The target was a bacterial S-adenosylmethionine decarboxylase proenzyme.

Target sequence: MTGREWIVDAYGCLPDTLKDRDRLERLFQRLIDVLDLHPVAPPLWHAFPQPGGYTGFVMLSESHLACHTFPEHGSLCLNLFSCRPRPEFNYVFLLTREFGAESVRVRRIERPYGVLPPAA

Starting minibinder sequence: NDPDADPDDAGLPGAERARRRALRRLIRRAEKIWLPLEEKLEAMLRQIAAVRKNDSLSEEEKQRRIQAILDAYRPVIEEYQRSLAEFFAEKAAL

Predicted starting complex, target first:
């Protein structure tokens, strides 16, 4: 049994898009639909006071999806943990169009929760 | 009053402010095209998911039904892809 965690970082984003809750909700809904994720409750959003930004979280039946935005740095952090294999999602296209990102880094980390991992 | 201006751009060099304004304009125009298309694509994905969950269908019948759904949505898929390609081409020119 192994899980996977997708770590997505977007840089050089337009600050106003990082403060736009409707845009962030559309991002979550897009990921939920395309990746066939199964929320157990509606996403939770917390708005930061000045300079703004959001923490977002949705609990999934077997995992979670979360994000943080930092308008003062022009950055967005997103992570998805999944206990099921998922096809690669094109985060670069979506985040560039939604947030004007200048660069997007996507990392995938194996989480072998069902076995003792090999040394190193 | 300017939807392409943002107080967070204060203090940026004029060229960078102009580039950000152009990028916001580009994103706003692209959203008018892609948001309706994404709603249709989400409906397509729900139909596909329903076929995959139907345990009374063989794997071969599931594949046929999914292909038929994809074929019906081909114009929407192609228009969405064109909108993304146009967006990135315009962004690269900024």
């Amino acid at each position: 049994m192994t899980g996977r965690e997708w770590i997505v970082d977007a840089y050089g984003c337009l600050p106003d898009t990082l403060k736009d809750r409707d845009r962030l909700e559309r991002l979550f809904q897009r990921l939920i639909d395309v990746l066939d994720l199964h929320p157990v409750a509606p996403p939770l959003w917390h708005a930061f006071p000045q300079p703004g930004g959001y923490t977002g979280f949705v609990m999934l039946s077997e995992s979670h999806l979360a994000c943080h935005t930092f308008p003062e740095h022009g950055s967005l952090c997103l992570n998805l943990f999944s206990c099921r294999p998922r096809p690669e999602f094109n985060y670069v296209f979506l985040l560039t169009r939604e947030f004007g990102a200048e660069s997007v880094r996507v990392r995938r980390i194996e989480r072998p929760y069902g076995v003792l991992p090999p040394a190193a | 009053n300017d939807p392409d201006a943002d107080p967070d751009d204060a203090g940026l060099p004029g060229a960078e402010r102009a580039r950000r304004r152009a990028l916001r304009r580009l994103i706003r125009r692209a959203e008018k095209i892609w948001l309706p298309l994404e709603e249709k694509l989400e409906a397509m994905l729900r139909q596909i998911a329903a076929v995959r969950k139907n345990d009374s269908l063989s794997e071969e019948e599931k594949q046929r039904r999914i292909q038929a759904i994809l074929d019906a949505y081909r114009p929407v898929i192609e228009e969405y892809q064109r909108s993304l390609a146009e967006f990135f081409a315009e962004k690269a020119a900024l």

Every structure and every change in binding described here was computed by a model, not measured.

The first round combined R19K and F87M. The binder's Arg19 had formed a salt bridge with target Glu102, while Phe87 lay against target Thr96 and Arg97. For predicted binding, the pair was severely detrimental, and the starting design remained the reference, the best design so far. The variant could not be placed reliably, so neither edit could be singled out.

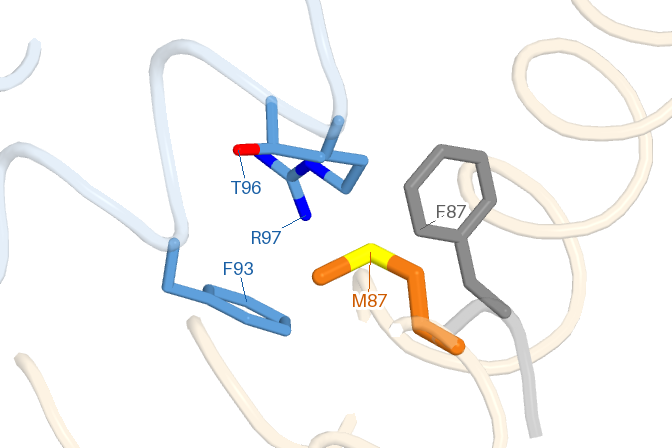
F87M beside target Phe93, Thr96 and Arg97, with the old side chain gray, the new one orange and target residues blue. Dashes in these pictures mark polar contacts in a single prediction; the discussion ignores those that don't recur across predictions.

Next came A43E, at a position with no lasting target contact, and F87Y, on the ring against target Thr96 and Arg97. Engineered into the reference, they greatly loosened modelled binding. No dependable bound structure emerged to explain why.

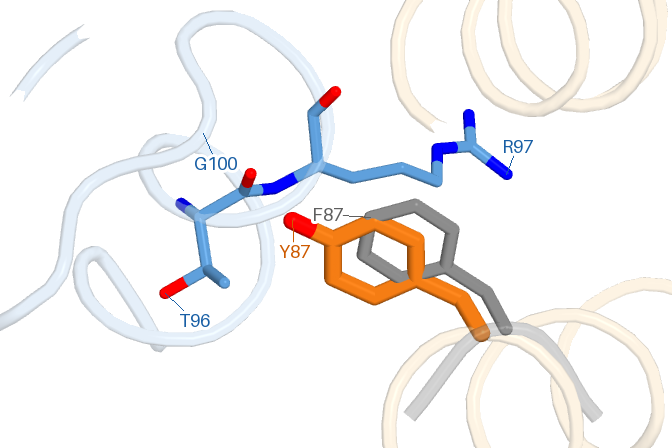
F87Y, overlaid on the earlier pose, near target Thr96, Arg97 and Gly100.

Round three tried D6H in a binder loop, where Asp6 rested against the similarly charged target Asp16. Compared with the reference, its predicted binding was judged equivalent. Histidine still leaned on Asp16, suggesting that removing the negative charge was not enough.

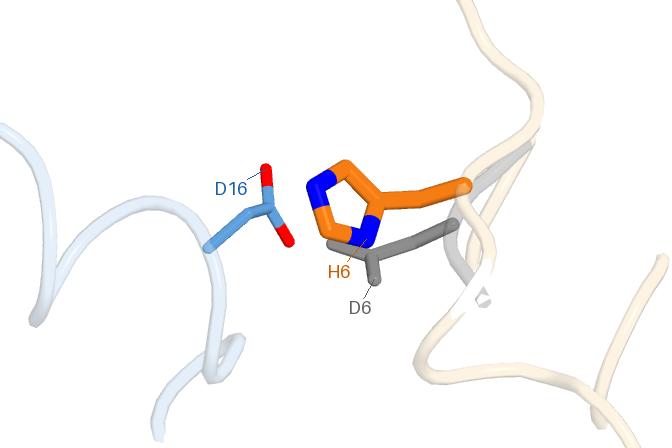
D6H beside target Asp16.

D6S replaced the same aspartate next to target Asp16. So, variant versus reference: the variant was predicted to bind far tighter, and it became the new reference. Ser6 only grazed Asp16, while binder Lys91 gained contact with target Gly100 and a hydrogen bond to the Ala101 backbone. Reduced repulsion may have contributed, but it was an incomplete explanation: histidine had not helped, and binder Asp8 now approached Asp16.

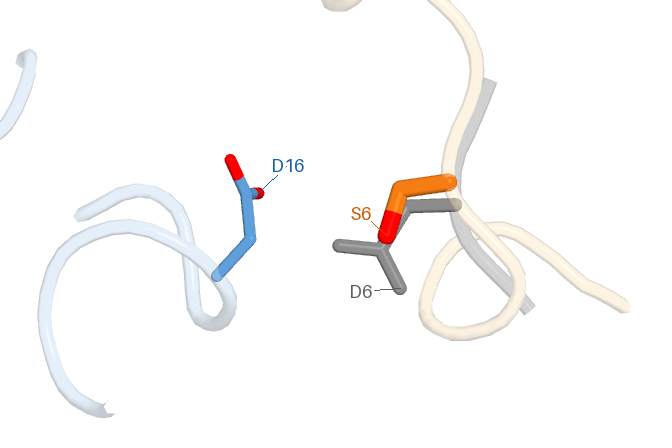
D6S beside target Asp16.

Round five made L84G and F88M in the binder's second helix. Leu84 had brushed target Phe93 and Arg97, and Phe88 had sat against Phe93 and Thr96. The change helped computed binding, and both edits were carried forward. Met88 kept the same partners, while Gly84 only skimmed Phe93. Flexible methionine perhaps fitted more comfortably, but the contacts revealed neither a clear cause nor which edit mattered.

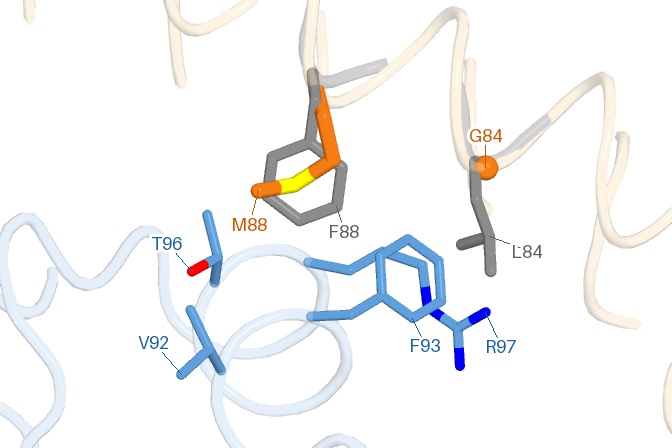
F88M and L84G with target Val92, Phe93, Thr96 and Arg97.

S6R and I27L altered lightly engaged positions: Ser6 grazed target Asp16, and Ile27 skirted target Leu14, Arg23, Arg97, Phe99 and Gly100. The variant was predicted to be about as good a binder as the reference, which stayed. Arg6 settled against Asp16, Leu27 against Arg97 and Gly100, and binder Trp34 against target Arg26, apparently to no net advantage.

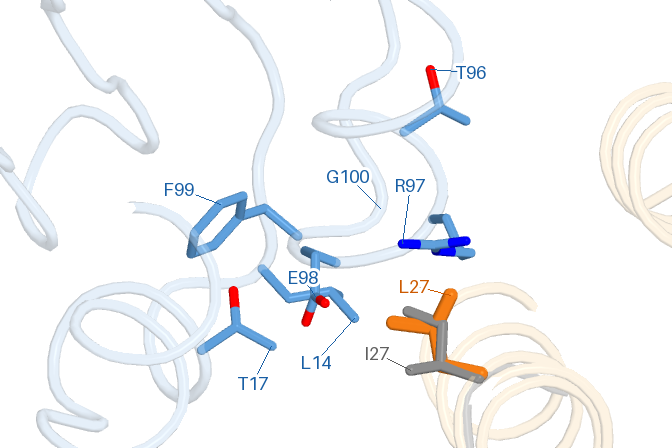
I27L among target residues including Leu14, Arg97 and Gly100.

Round seven introduced A49R where the binder had no consistent target contact. As far as predicted binding went, it was neutral and was not kept. Arg49 formed a salt bridge with target Asp36 and a hydrogen bond to the Asp33 backbone. The cost of immobilizing a long, well-hydrated side chain may have cancelled those gains.

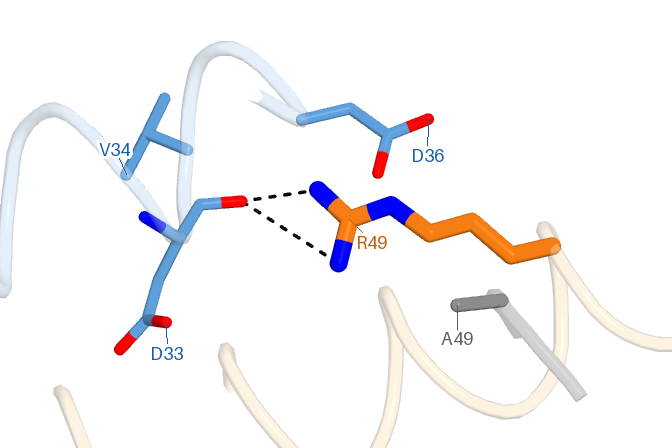
A49R near target Asp33, Val34 and Asp36.

F87Y then appeared alone, changing the ring that lay on target Thr96 and Arg97. Built into the reference, it loosened predicted binding. Tyrosine retained both contacts and even hydrogen-bonded to the Thr96 backbone. A plausible reading was that this bond did not repay the cost of stripping water from the hydroxyl.

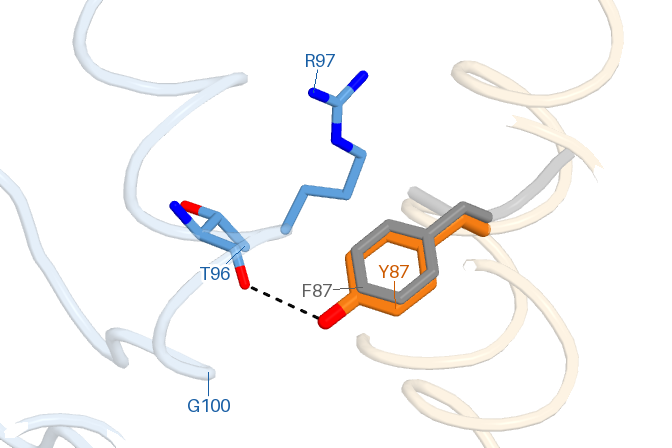
F87Y beside target Thr96, Arg97 and Gly100.

Round nine paired W34L with E42I in the binder's first helix. Trp34 had covered target Arg97 and Glu98, while Glu42 pressed against another acid, target Asp33. Set against the reference, the variant's computed binding was judged better, and it took over as reference. Leu34 kept the Arg97 contact and Ile42 met target Arg30 and Asp33, although binder Tyr80 lost a hydrogen bond to Arg97. Replacing charge repulsion with nonpolar packing could explain the gain, but neither edit was tested alone.

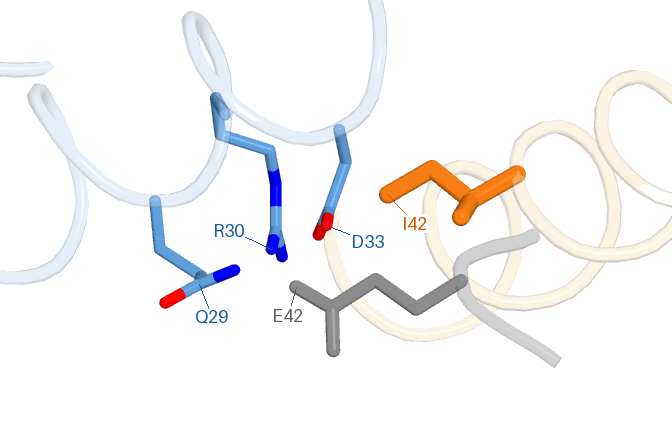
E42I with target Gln29, Arg30 and Asp33.

E38W and I42Q followed. Binder Glu38 had formed salt bridges with target Arg30 and Arg97, and Ile42 had touched Arg30 and Asp33. Between this variant and the reference, the variant was expected to bind far more weakly. The model found no convincing placement for it. Losing those salt bridges to a bulky, uncharged ring was a likely cause, though I42Q may have contributed.

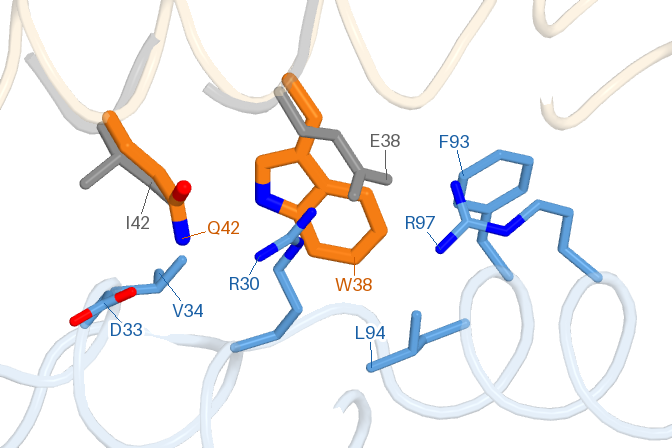
E38W and I42Q, overlaid on the earlier pose, near target Arg30, Asp33 and Arg97.

Round eleven joined E38P, at the same bridging glutamate, with K91Y. Binder Lys91 had touched target Thr96 and Gly100, hydrogen-bonded to the Ala101 backbone and paired with Glu102. The change badly hurt predicted binding. Pro38 held no stable contact, and Tyr91 kept Thr96 and bonded to the Gly100 and Ala101 backbones but made no salt bridge. Both edits removed charge pairs, and proline may also have distorted the first helix.

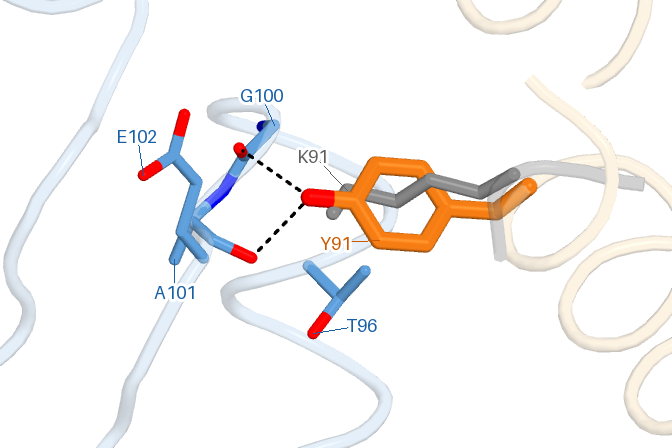
K91Y beside target Thr96, Gly100, Ala101 and Glu102.

S6A and L34G trimmed the serine grazing target Asp16 and the leucine resting on target Arg97. In the model, this variant was roughly as good a binder as the reference, which was retained. Ala6 contacted Asp16, and Gly34 scarcely reached Arg97. Binder Ile27 and Ala30 now leaned on that arginine, possibly compensating.

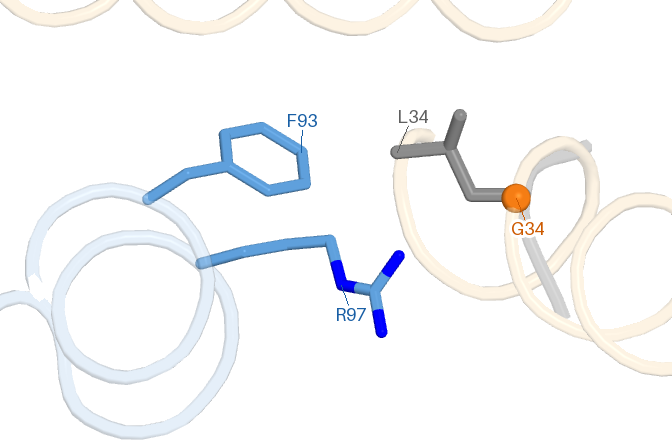
L34G near target Phe93 and Arg97.

Round thirteen tested E38K alone, reversing the charge that paired with target Arg30 and Arg97. For modelled binding, it was highly detrimental. No trustworthy complex was obtained, but lysine would presumably repel the arginines that glutamate attracted. Together with the tryptophan and proline variants, this pointed to a need for negative charge here.

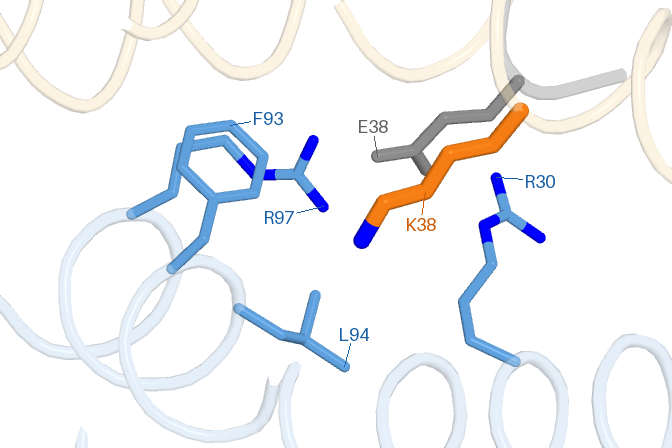
E38K, overlaid on the earlier pose, with target Arg30, Phe93, Leu94 and Arg97.

Then came L23T and E39N. Binder Leu23 had nestled against target Leu14 and Gly100, while Glu39 just reached Arg30. Introduced into the reference, the edits roughly preserved predicted binding and were not adopted. Thr23 kept only Leu14, Asn39 hydrogen-bonded to Arg30, and binder Lys91 lost its bond to target Ala101. Gains and losses seemed to balance.

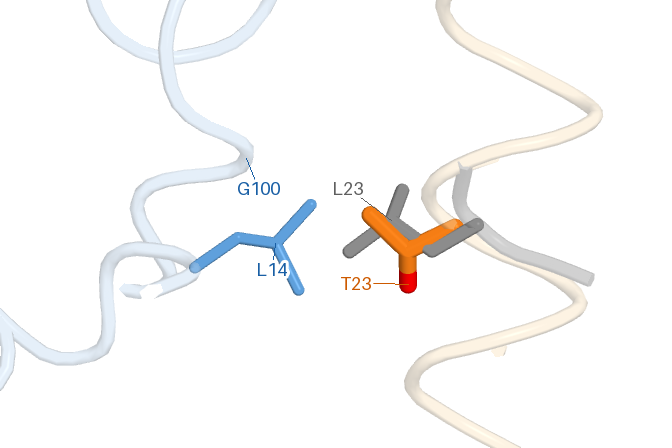
L23T beside target Leu14 and Gly100.

Round fifteen combined S6K, near target Asp16, with K91I, at the lysine engaging target Thr96 and Gly100 through Glu102. Weighed against the reference, its predicted binding was judged worse. The binder shifted: Lys6 had no regular partner, Ile91 only brushed Glu102, and Asp8 lost its salt bridge to target Lys19. As with K91Y, losing lysine's charge pair was a plausible cause, though S6K could have shared responsibility.

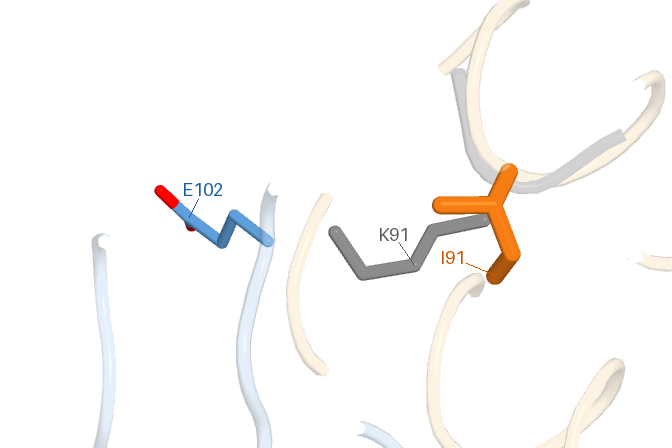
K91I near target Glu102, with the old binder overlaid on the new pose.

I27Y was paired with F87Y. Binder Ile27 had lightly touched target Leu14, Arg23, Arg97 and Gly100, and Phe87 lay on Thr96 and Arg97. So, variant versus reference: the variant's computed binding was much weaker. Tyr27 pressed on target Leu14, Thr17 and Arg23, and Tyr87 again bonded to the Thr96 backbone. Meanwhile, binder Leu23 lost target Gly100, and binder Arg24 lost Leu14. The larger residue at 27 may have displaced its neighbors, compounding the penalty of F87Y.

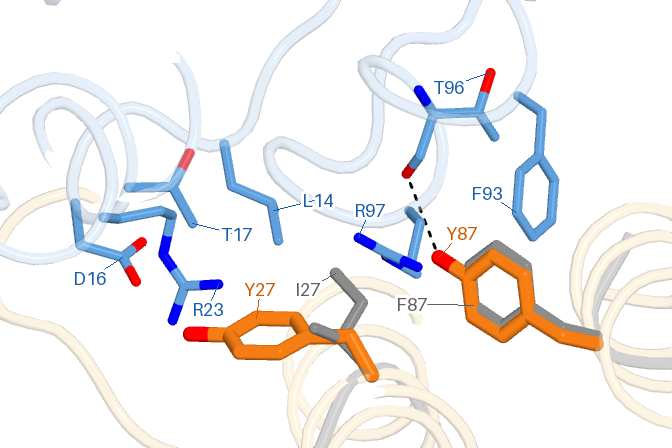
I27Y and F87Y with target residues including Leu14, Thr17, Arg23, Thr96 and Arg97.

Round seventeen, Y80F, removed the hydroxyl from a binder tyrosine in faint contact with target Phe93. The change was neutral for predicted binding, and the reference stood. Phe80 sat more fully against Phe93, and the hydroxyl appeared dispensable in this background.

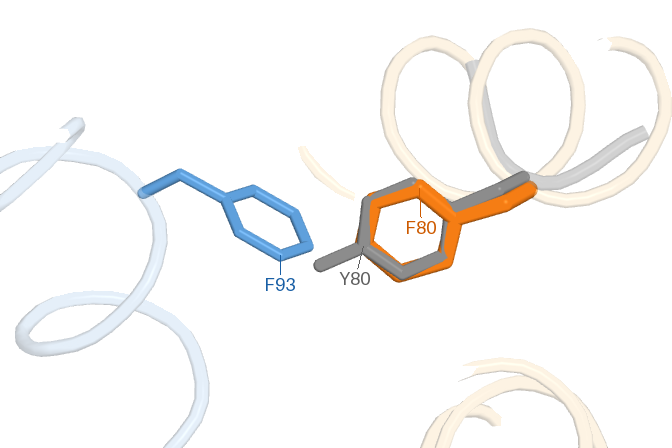
Y80F beside target Phe93.

The best design overall was the round nine variant, carrying D6S, W34L, E42I, L84G and F88M. It had a confidently modelled interface and was predicted to bind far better than the start.

Its sequence: NDPDASPDDAGLPGAERARRRALRRLIRRAEKILLPLEEKLIAMLRQIAAVRKNDSLSEEEKQRRIQAILDAYRPVIEEYQRSGAEFMAEKAAL

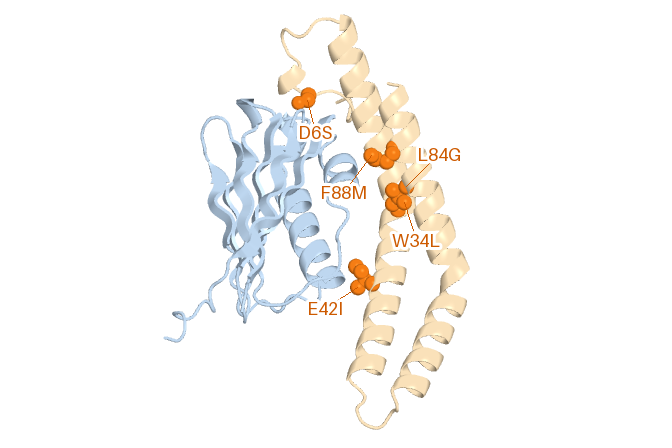
The whole final complex, with the target pale blue, the binder pale orange and side chains differing from the start as orange spheres.

What did this target want from a binder? The predictions favored complementary charges, most clearly binder Glu38 between target Arg30 and Arg97, and probably binder Lys91 beside target Glu102. In the best design, further salt bridges joined binder Asp8 to target Lys19, Arg19 to Glu102, Arg24 to Asp16, Glu31 to Arg23 and Arg26, and Arg46 to Asp33, though none of these was tested alone.

They also favored phenylalanine at binder position 87, against target Thr96 and Arg97, and serine over aspartate or histidine at position 6. Nonpolar Leu34 with Ile42, and Met88 with Gly84, were supported as pairs. The predictions argued against replacing Glu38 or adding a hydroxyl at 87 and, less certainly, against removing Lys91 or placing a bulky ring at 27. An extra hydrogen bond or salt bridge did not by itself guarantee better predicted binding.